Designing a minibinder against a DUF4177 domain-containing protein

The target was a DUF4177 domain-containing protein from Actinomycetota: MAGWGDDPELERLRGLIEEGWEVTDIVEDGNAPGGPLDTVKIAKDGATQEISSDHLAFHRYVEYLREQGA

The starting minibinder was: MEITEEIRKEVFELAREIILELKKKNKGPLSPELLEKFSRLVERLLYYALMGYAKEKYGDEAREFADLFVEYLESIKPEIQKLIKEVFSQ

The predicted pose of the binder on its target:
């Protein structure tokens, strides 16, 4: 429970994906200040957003997205 | 695959090593914010280690255990935080 619900950025990203936003890029910065950081860029109908997190659950979701061909 | 007692022992031995390195590089006080950040970093590095172990044993099928590892690491987060506090207090 804590790992899935404790990262609001993950919750937000999953919701946007379910709403039809498409992943356009994934950036993994292992040298970011404060430790590894994952960024997912998404787009829908000409709008774009970036969502970032250092949580492991978010990173696991990034791995899932890459497995799906993102 | 299962998280056996042997795997748990190896996980905590590695966690201690990671935390000792964090202490060497971070001489200031261990604030609650820093504790949470270090917990996430330790968890990430332990995840990489567990995935590496699984890839050595199971090859590409290791991906099937990724969710198990995330769940396990979340379950031991209080113990990891306790260990961080113990090491930083030494």
């Amino acid at each position: 429970m804590a790992g899935w619900g404790d990262d609001p950025e993950l919750e937000r990203l999953r919701g946007l994906i379910e709403e039809g936003w498409e992943v356009t890029d994934i950036v993994e910065d292992g040298n970011a200040p404060g430790g590894p950081l994952d960024t997912v860029k998404i787009a829908k109908d000409g709008a774009t957003q970036e969502i970032s997190s250092d949580h492991l659950a978010f990173h696991r979701y990034v791995e899932y997205l890459r497995e799906q061909g993102a | 695959m299962e998280i056996t007692e042997e795997i748990r022992k190896e996980v905590f031995e590695l966690a201690r090593e990671i935390i000792l390195e964090l202490k060497k590089k971070n001489k200031g006080p261990l604030s609650p914010e820093l504790l949470e950040k270090f917990s996430r970093l330790v968890e990430r590095l332990l995840y990489y280690a567990l995935m590496g172990y699984a890839k050595e044993k199971y090859g590409d099928e290791a991906r099937e255990f990724a969710d198990l590892f995330v769940e396990y690491l979340e379950s031991i987060k209080p113990e990891i935080q306790k260990l961080i506090k113990e090491v930083f207090s030494q």

All structures and effects on binding here were computed, not measured, and each outcome reflects how a structure prediction model judged the interface.

The first variant carried L41I in helix 2 of the binder, where leucine had rested against target P36. It ranked far higher than the start and became the running best. Isoleucine lay against target G35 instead, and binder R44 gained a hydrogen bond to the backbone of target H55. The branched side chain may have seated the helix better against this glycine-rich loop.

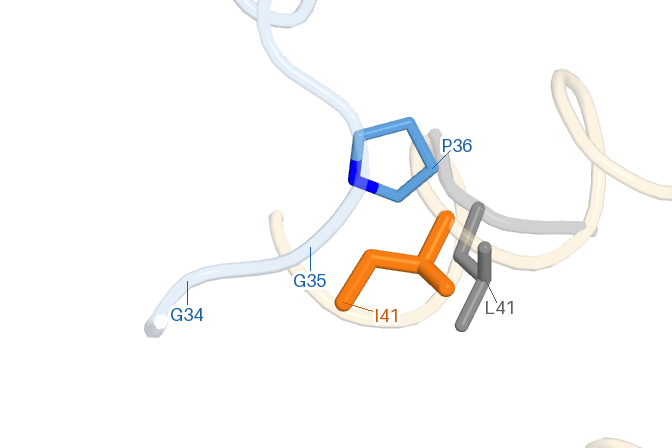
L41I beside target G34, G35 and P36, with the old side chain gray, the new one orange and target residues blue. Here and below, any dashes link polar atoms that lie close in one sampled model; only those that persist from model to model count as bonds in the text.

R40N replaced a helix 2 arginine that lay along target D54 and H55 and formed a salt bridge with D54. The variant was predicted to bind far worse, and the model could not place it reliably. Asparagine, short and neutral, probably supplied neither the reach nor the charge that suited the aspartate.

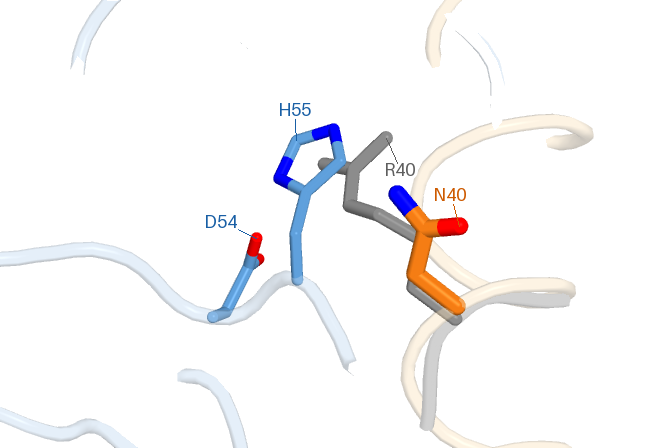
R40N with target D54 and H55.

In helix 3, R63V removed an arginine that paired with target E63 but also sat near the like charge of target R60. The modelled interface deteriorated. Valine only grazed target R60 and E67, and binder K37, E43 and Y47 lost some packing. Losing reach to E63 apparently cost more than relieving the repulsion gained.

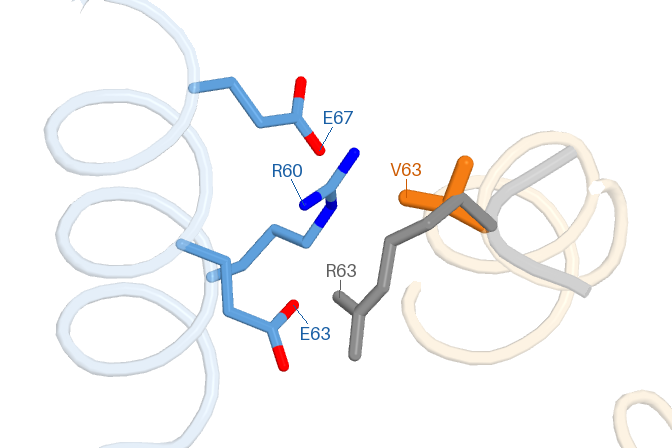
R63V with target R60, E63 and E67.

The next variant combined R44K with R63L, at that same position facing target E63. Binder R44 had touched target P36 and H59, formed a salt bridge with D38 and hydrogen-bonded to the backbone of D54 and H55. The ranking hardly moved, and neither replacement was kept. Lysine preserved the D38 bridge and the D54 backbone bond, while leucine leaned on target E63 and E67. Both may have been adequate substitutes, though opposing effects could have cancelled.

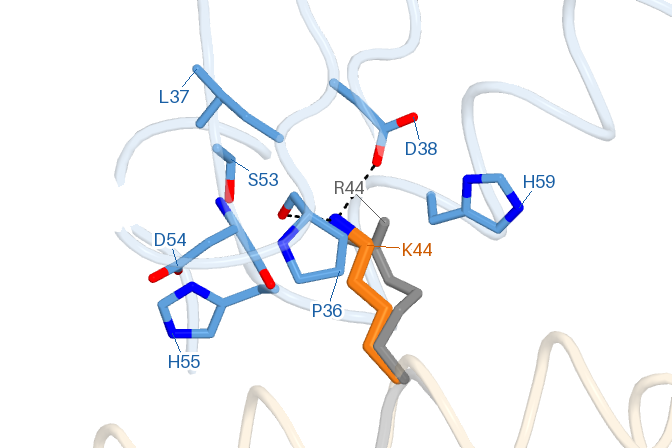
R44K among target residues including P36, D38, D54 and H59.

E74L changed a helix 3 glutamate that had no persistent target contact in the running best. This variant ranked higher and was carried forward. Leucine settled against target W4, as did binder D67 and V70, while binder L73 met target L56. A nonpolar side chain likely gave the tryptophan ring a better surface to lie on, outweighing the contacts lost along helix 2.

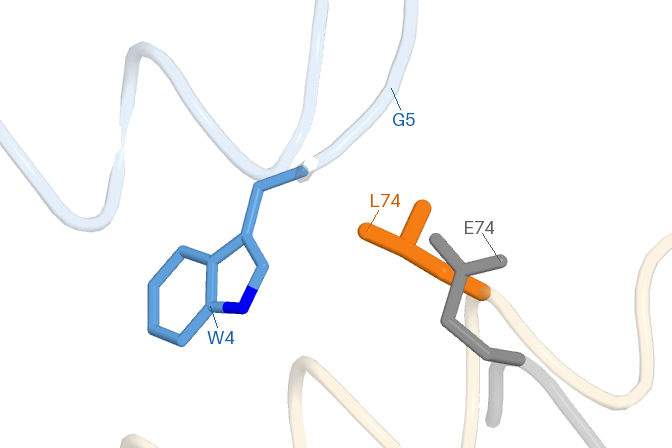
E74L with target W4 and G5.

E43Q, R63Y and E71D came together. The old residues had only brushed the target, binder E43 at L56, R63 by now at R60 and E67, and E71 at W4. The modelled interface improved, and all three were retained. Binder Q43 remained marginal, Y63 lay against target E63, and D71 both touched and hydrogen-bonded to target W4. Binder L74 also reached target G3. Securing the tryptophan and adding aromatic packing were both plausible gains, but no single replacement could be credited.

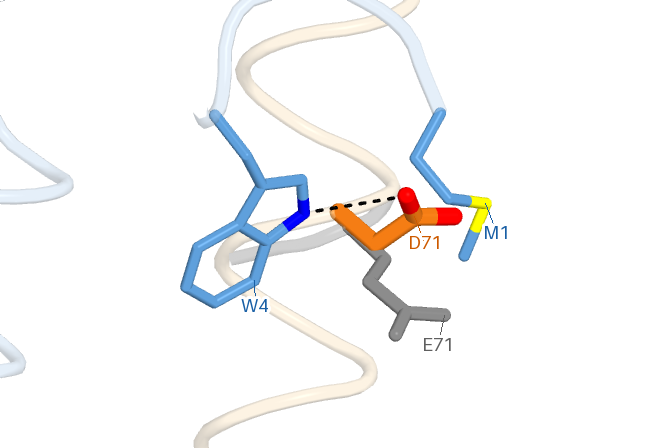
E71D with target M1 and W4.

S75W enlarged a helix 3 serine that scarcely reached target A2. Predicted binding was essentially unchanged, so serine stayed. The tryptophan did rest on A2, but covering a small residue near the chain's end probably offered little.

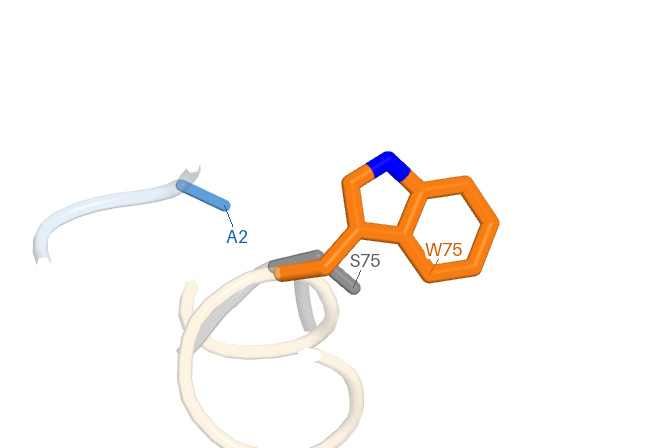
S75W with target A2.

Q43W and Y47L were paired in helix 2. The glutamine had merely skimmed target L56, whereas the tyrosine spanned target L56, H59 and E63 and hydrogen-bonded to E63. The variant underperformed badly in silico, with no dependable docking arrangement. Leucine lacks tyrosine's ring and hydroxyl, a likely cost, although crowding by the new tryptophan could also have contributed.

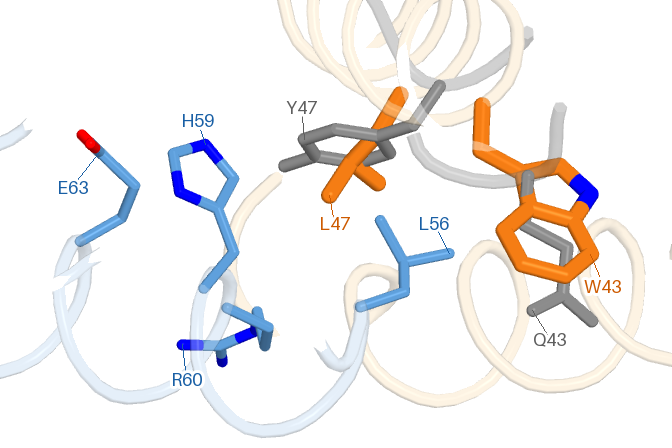
Y47L and Q43W with target L56, H59, R60 and E63.

I41K exchanged the isoleucine lying on target G35 for lysine. It ranked about level with the running best and was not adopted. Lysine touched the same glycine, presumably through its aliphatic stem. Branching therefore seemed unnecessary, and what both residues shared, unlike the original leucine, was packing on G35 instead of P36.

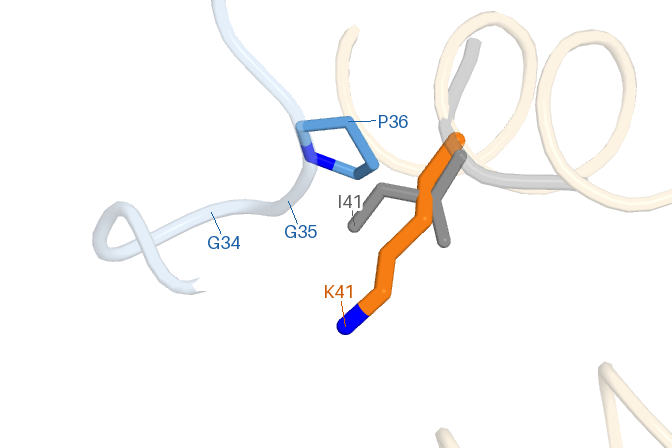
I41K with target G34, G35 and P36.

A66D put a carboxylate where a helix 3 alanine had sat against target R60. The variant ranked far lower, and the model found no convincing placement. Although a salt bridge might have been expected, the site may have been too tight to accept a larger group that is costly to strip of water.

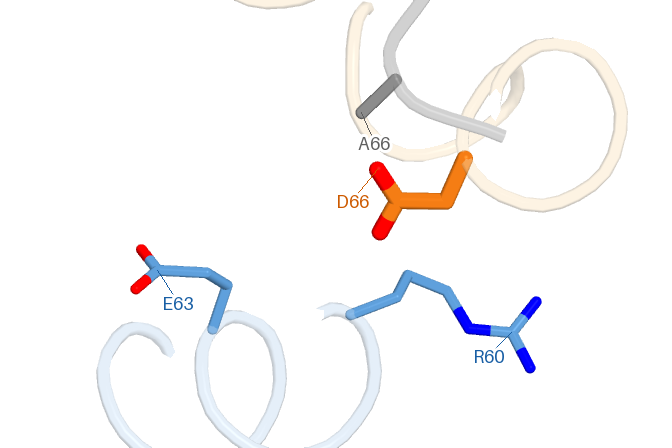
A66D with target R60 and E63.

K37N was tried with L73I. The helix 2 lysine had touched target G34, hydrogen-bonded to its backbone and formed a salt bridge with target D54, and the helix 3 leucine had contacted target L56. The pair outperformed the running best in silico and took its place. Asparagine kept the G34 bond without the salt bridge, isoleucine stayed on L56, and binder D67 slipped off target W4. These contacts did not explain the gain.

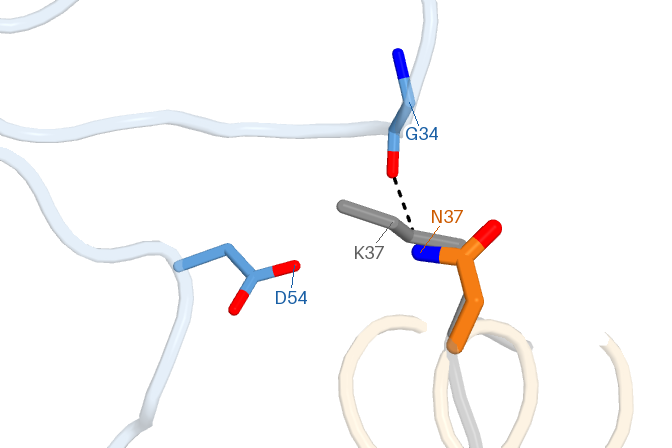
K37N with target G34 and D54.

L74N put an amide in place of the leucine, which now nestled among target G3, W4 and L56. By the model, the variant was far less likely to bind. Asparagine held no lasting contact, binder D71 lost its hold on W4, and binder R44 lost a hydrogen bond to target H59. The leucine's nonpolar bulk had probably organized this corner of the interface.

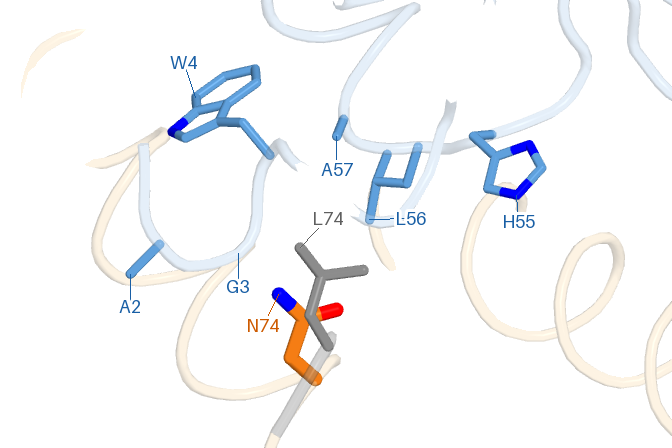
L74N among target residues including G3, W4 and L56.

L74E with S75L restored the original glutamate at that G3, W4 and L56 patch and replaced the serine that grazed target A2. The modelled interface deteriorated sharply. Glutamate touched only target G3, the new leucine found no steady partner, and binder R44 again lost its bond to target H59. The likeliest cause was a charge on the nonpolar patch, with no rescue from a leucine next door.

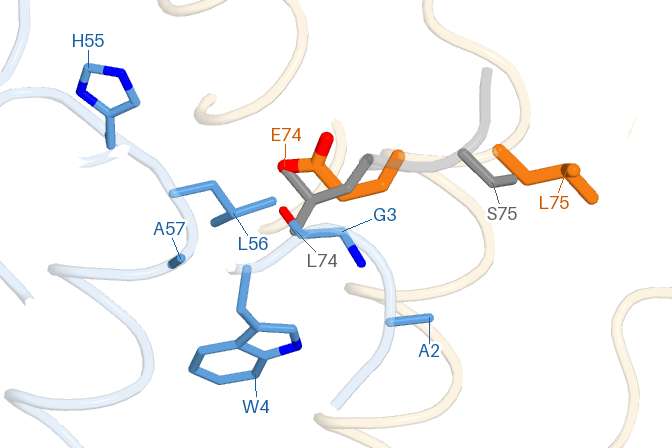
L74E and S75L among target residues including A2, G3, W4 and L56.

V70W replaced the helix 3 valine that sat between target W4, L56 and R60. Predicted binding was far worse, and no trustworthy complex emerged. A space bounded by those side chains was probably too small for an indole ring.

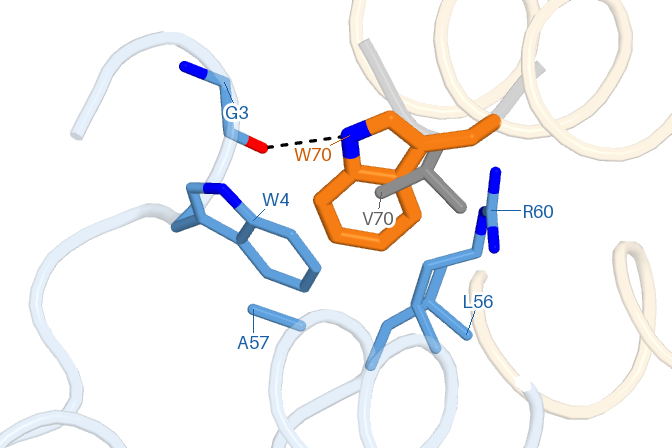
V70W among target residues including W4, L56 and R60.

R40F, R44M and Y47F together made helix 2 less polar. The arginines had formed salt bridges with target D54 and D38, respectively, and the tyrosine had hydrogen-bonded to target E63. This variant fell far below the running best and could not be docked with any certainty. Nonpolar bulk apparently could not stand in for polar bonds to this acidic surface, though each replacement's share was unresolved.

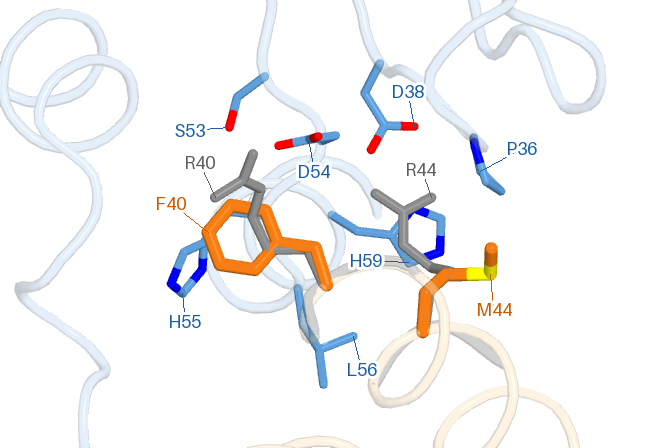
R44M and R40F, with the variant laid onto the earlier design's pose, near target D38, D54, H55 and H59.

Y47H and L74F changed the tyrosine lying across target L56, H59 and E63 and the leucine on target G3, W4 and L56. The combination underperformed by a wide margin in silico, and its position on the target was uncertain. Histidine may have fallen short of E63, phenylalanine may have crowded W4, or both.

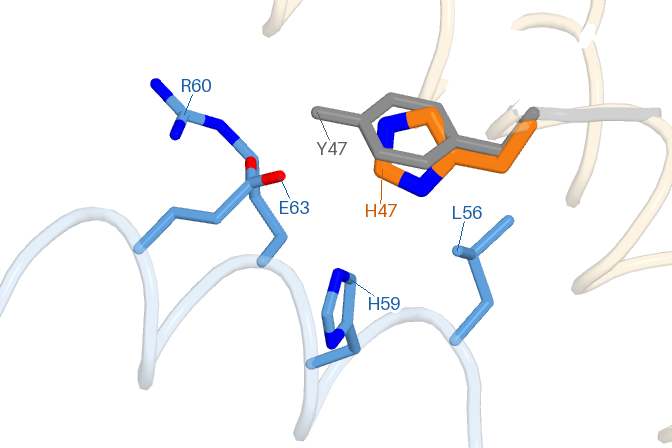
Y47H, with the variant laid onto the earlier design's pose, near target L56, H59, R60 and E63.

The best design overall carried K37N, L41I, E43Q, R63Y, E71D, L73I and E74L. It ranked far higher than the start, and its interface was predicted with confidence.

Its sequence was: MEITEEIRKEVFELAREIILELKKKNKGPLSPELLENFSRIVQRLLYYALMGYAKEKYGDEAYEFADLFVDYILSIKPEIQKLIKEVFSQ

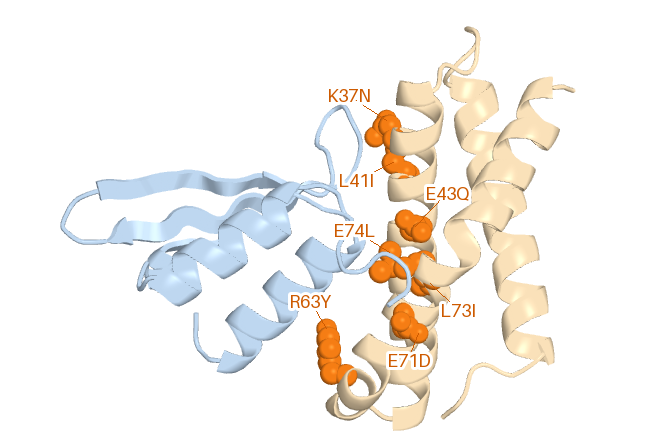
The final complex, with the target pale blue, the binder pale orange and side chains that differ from the start as orange spheres.

Along binder helix 2, the predictions favored polar partners for the target's acidic residues: arginine at 40 for D54, a long positive side chain at 44 for D38 and the D54 backbone, and tyrosine at 47 to cover L56 and H59 while bonding to E63. Beside the target's glycine loop, isoleucine or lysine served at binder 41, and a neutral hydrogen-bonding asparagine sufficed at 37.

Along binder helix 3, they favored closely fitted nonpolar side chains against target W4, L56 and R60: alanine at 66, valine at 70, isoleucine or leucine at 73 and leucine at 74. Around these, binder D67 paired with target R60, D71 bonded to target W4, and position 63 seemed to prefer a side chain long enough to reach target E63. The predictions argued against a carboxylate at binder 66, great bulk at 70, a polar residue at 74, and variants that stripped away R40 or Y47.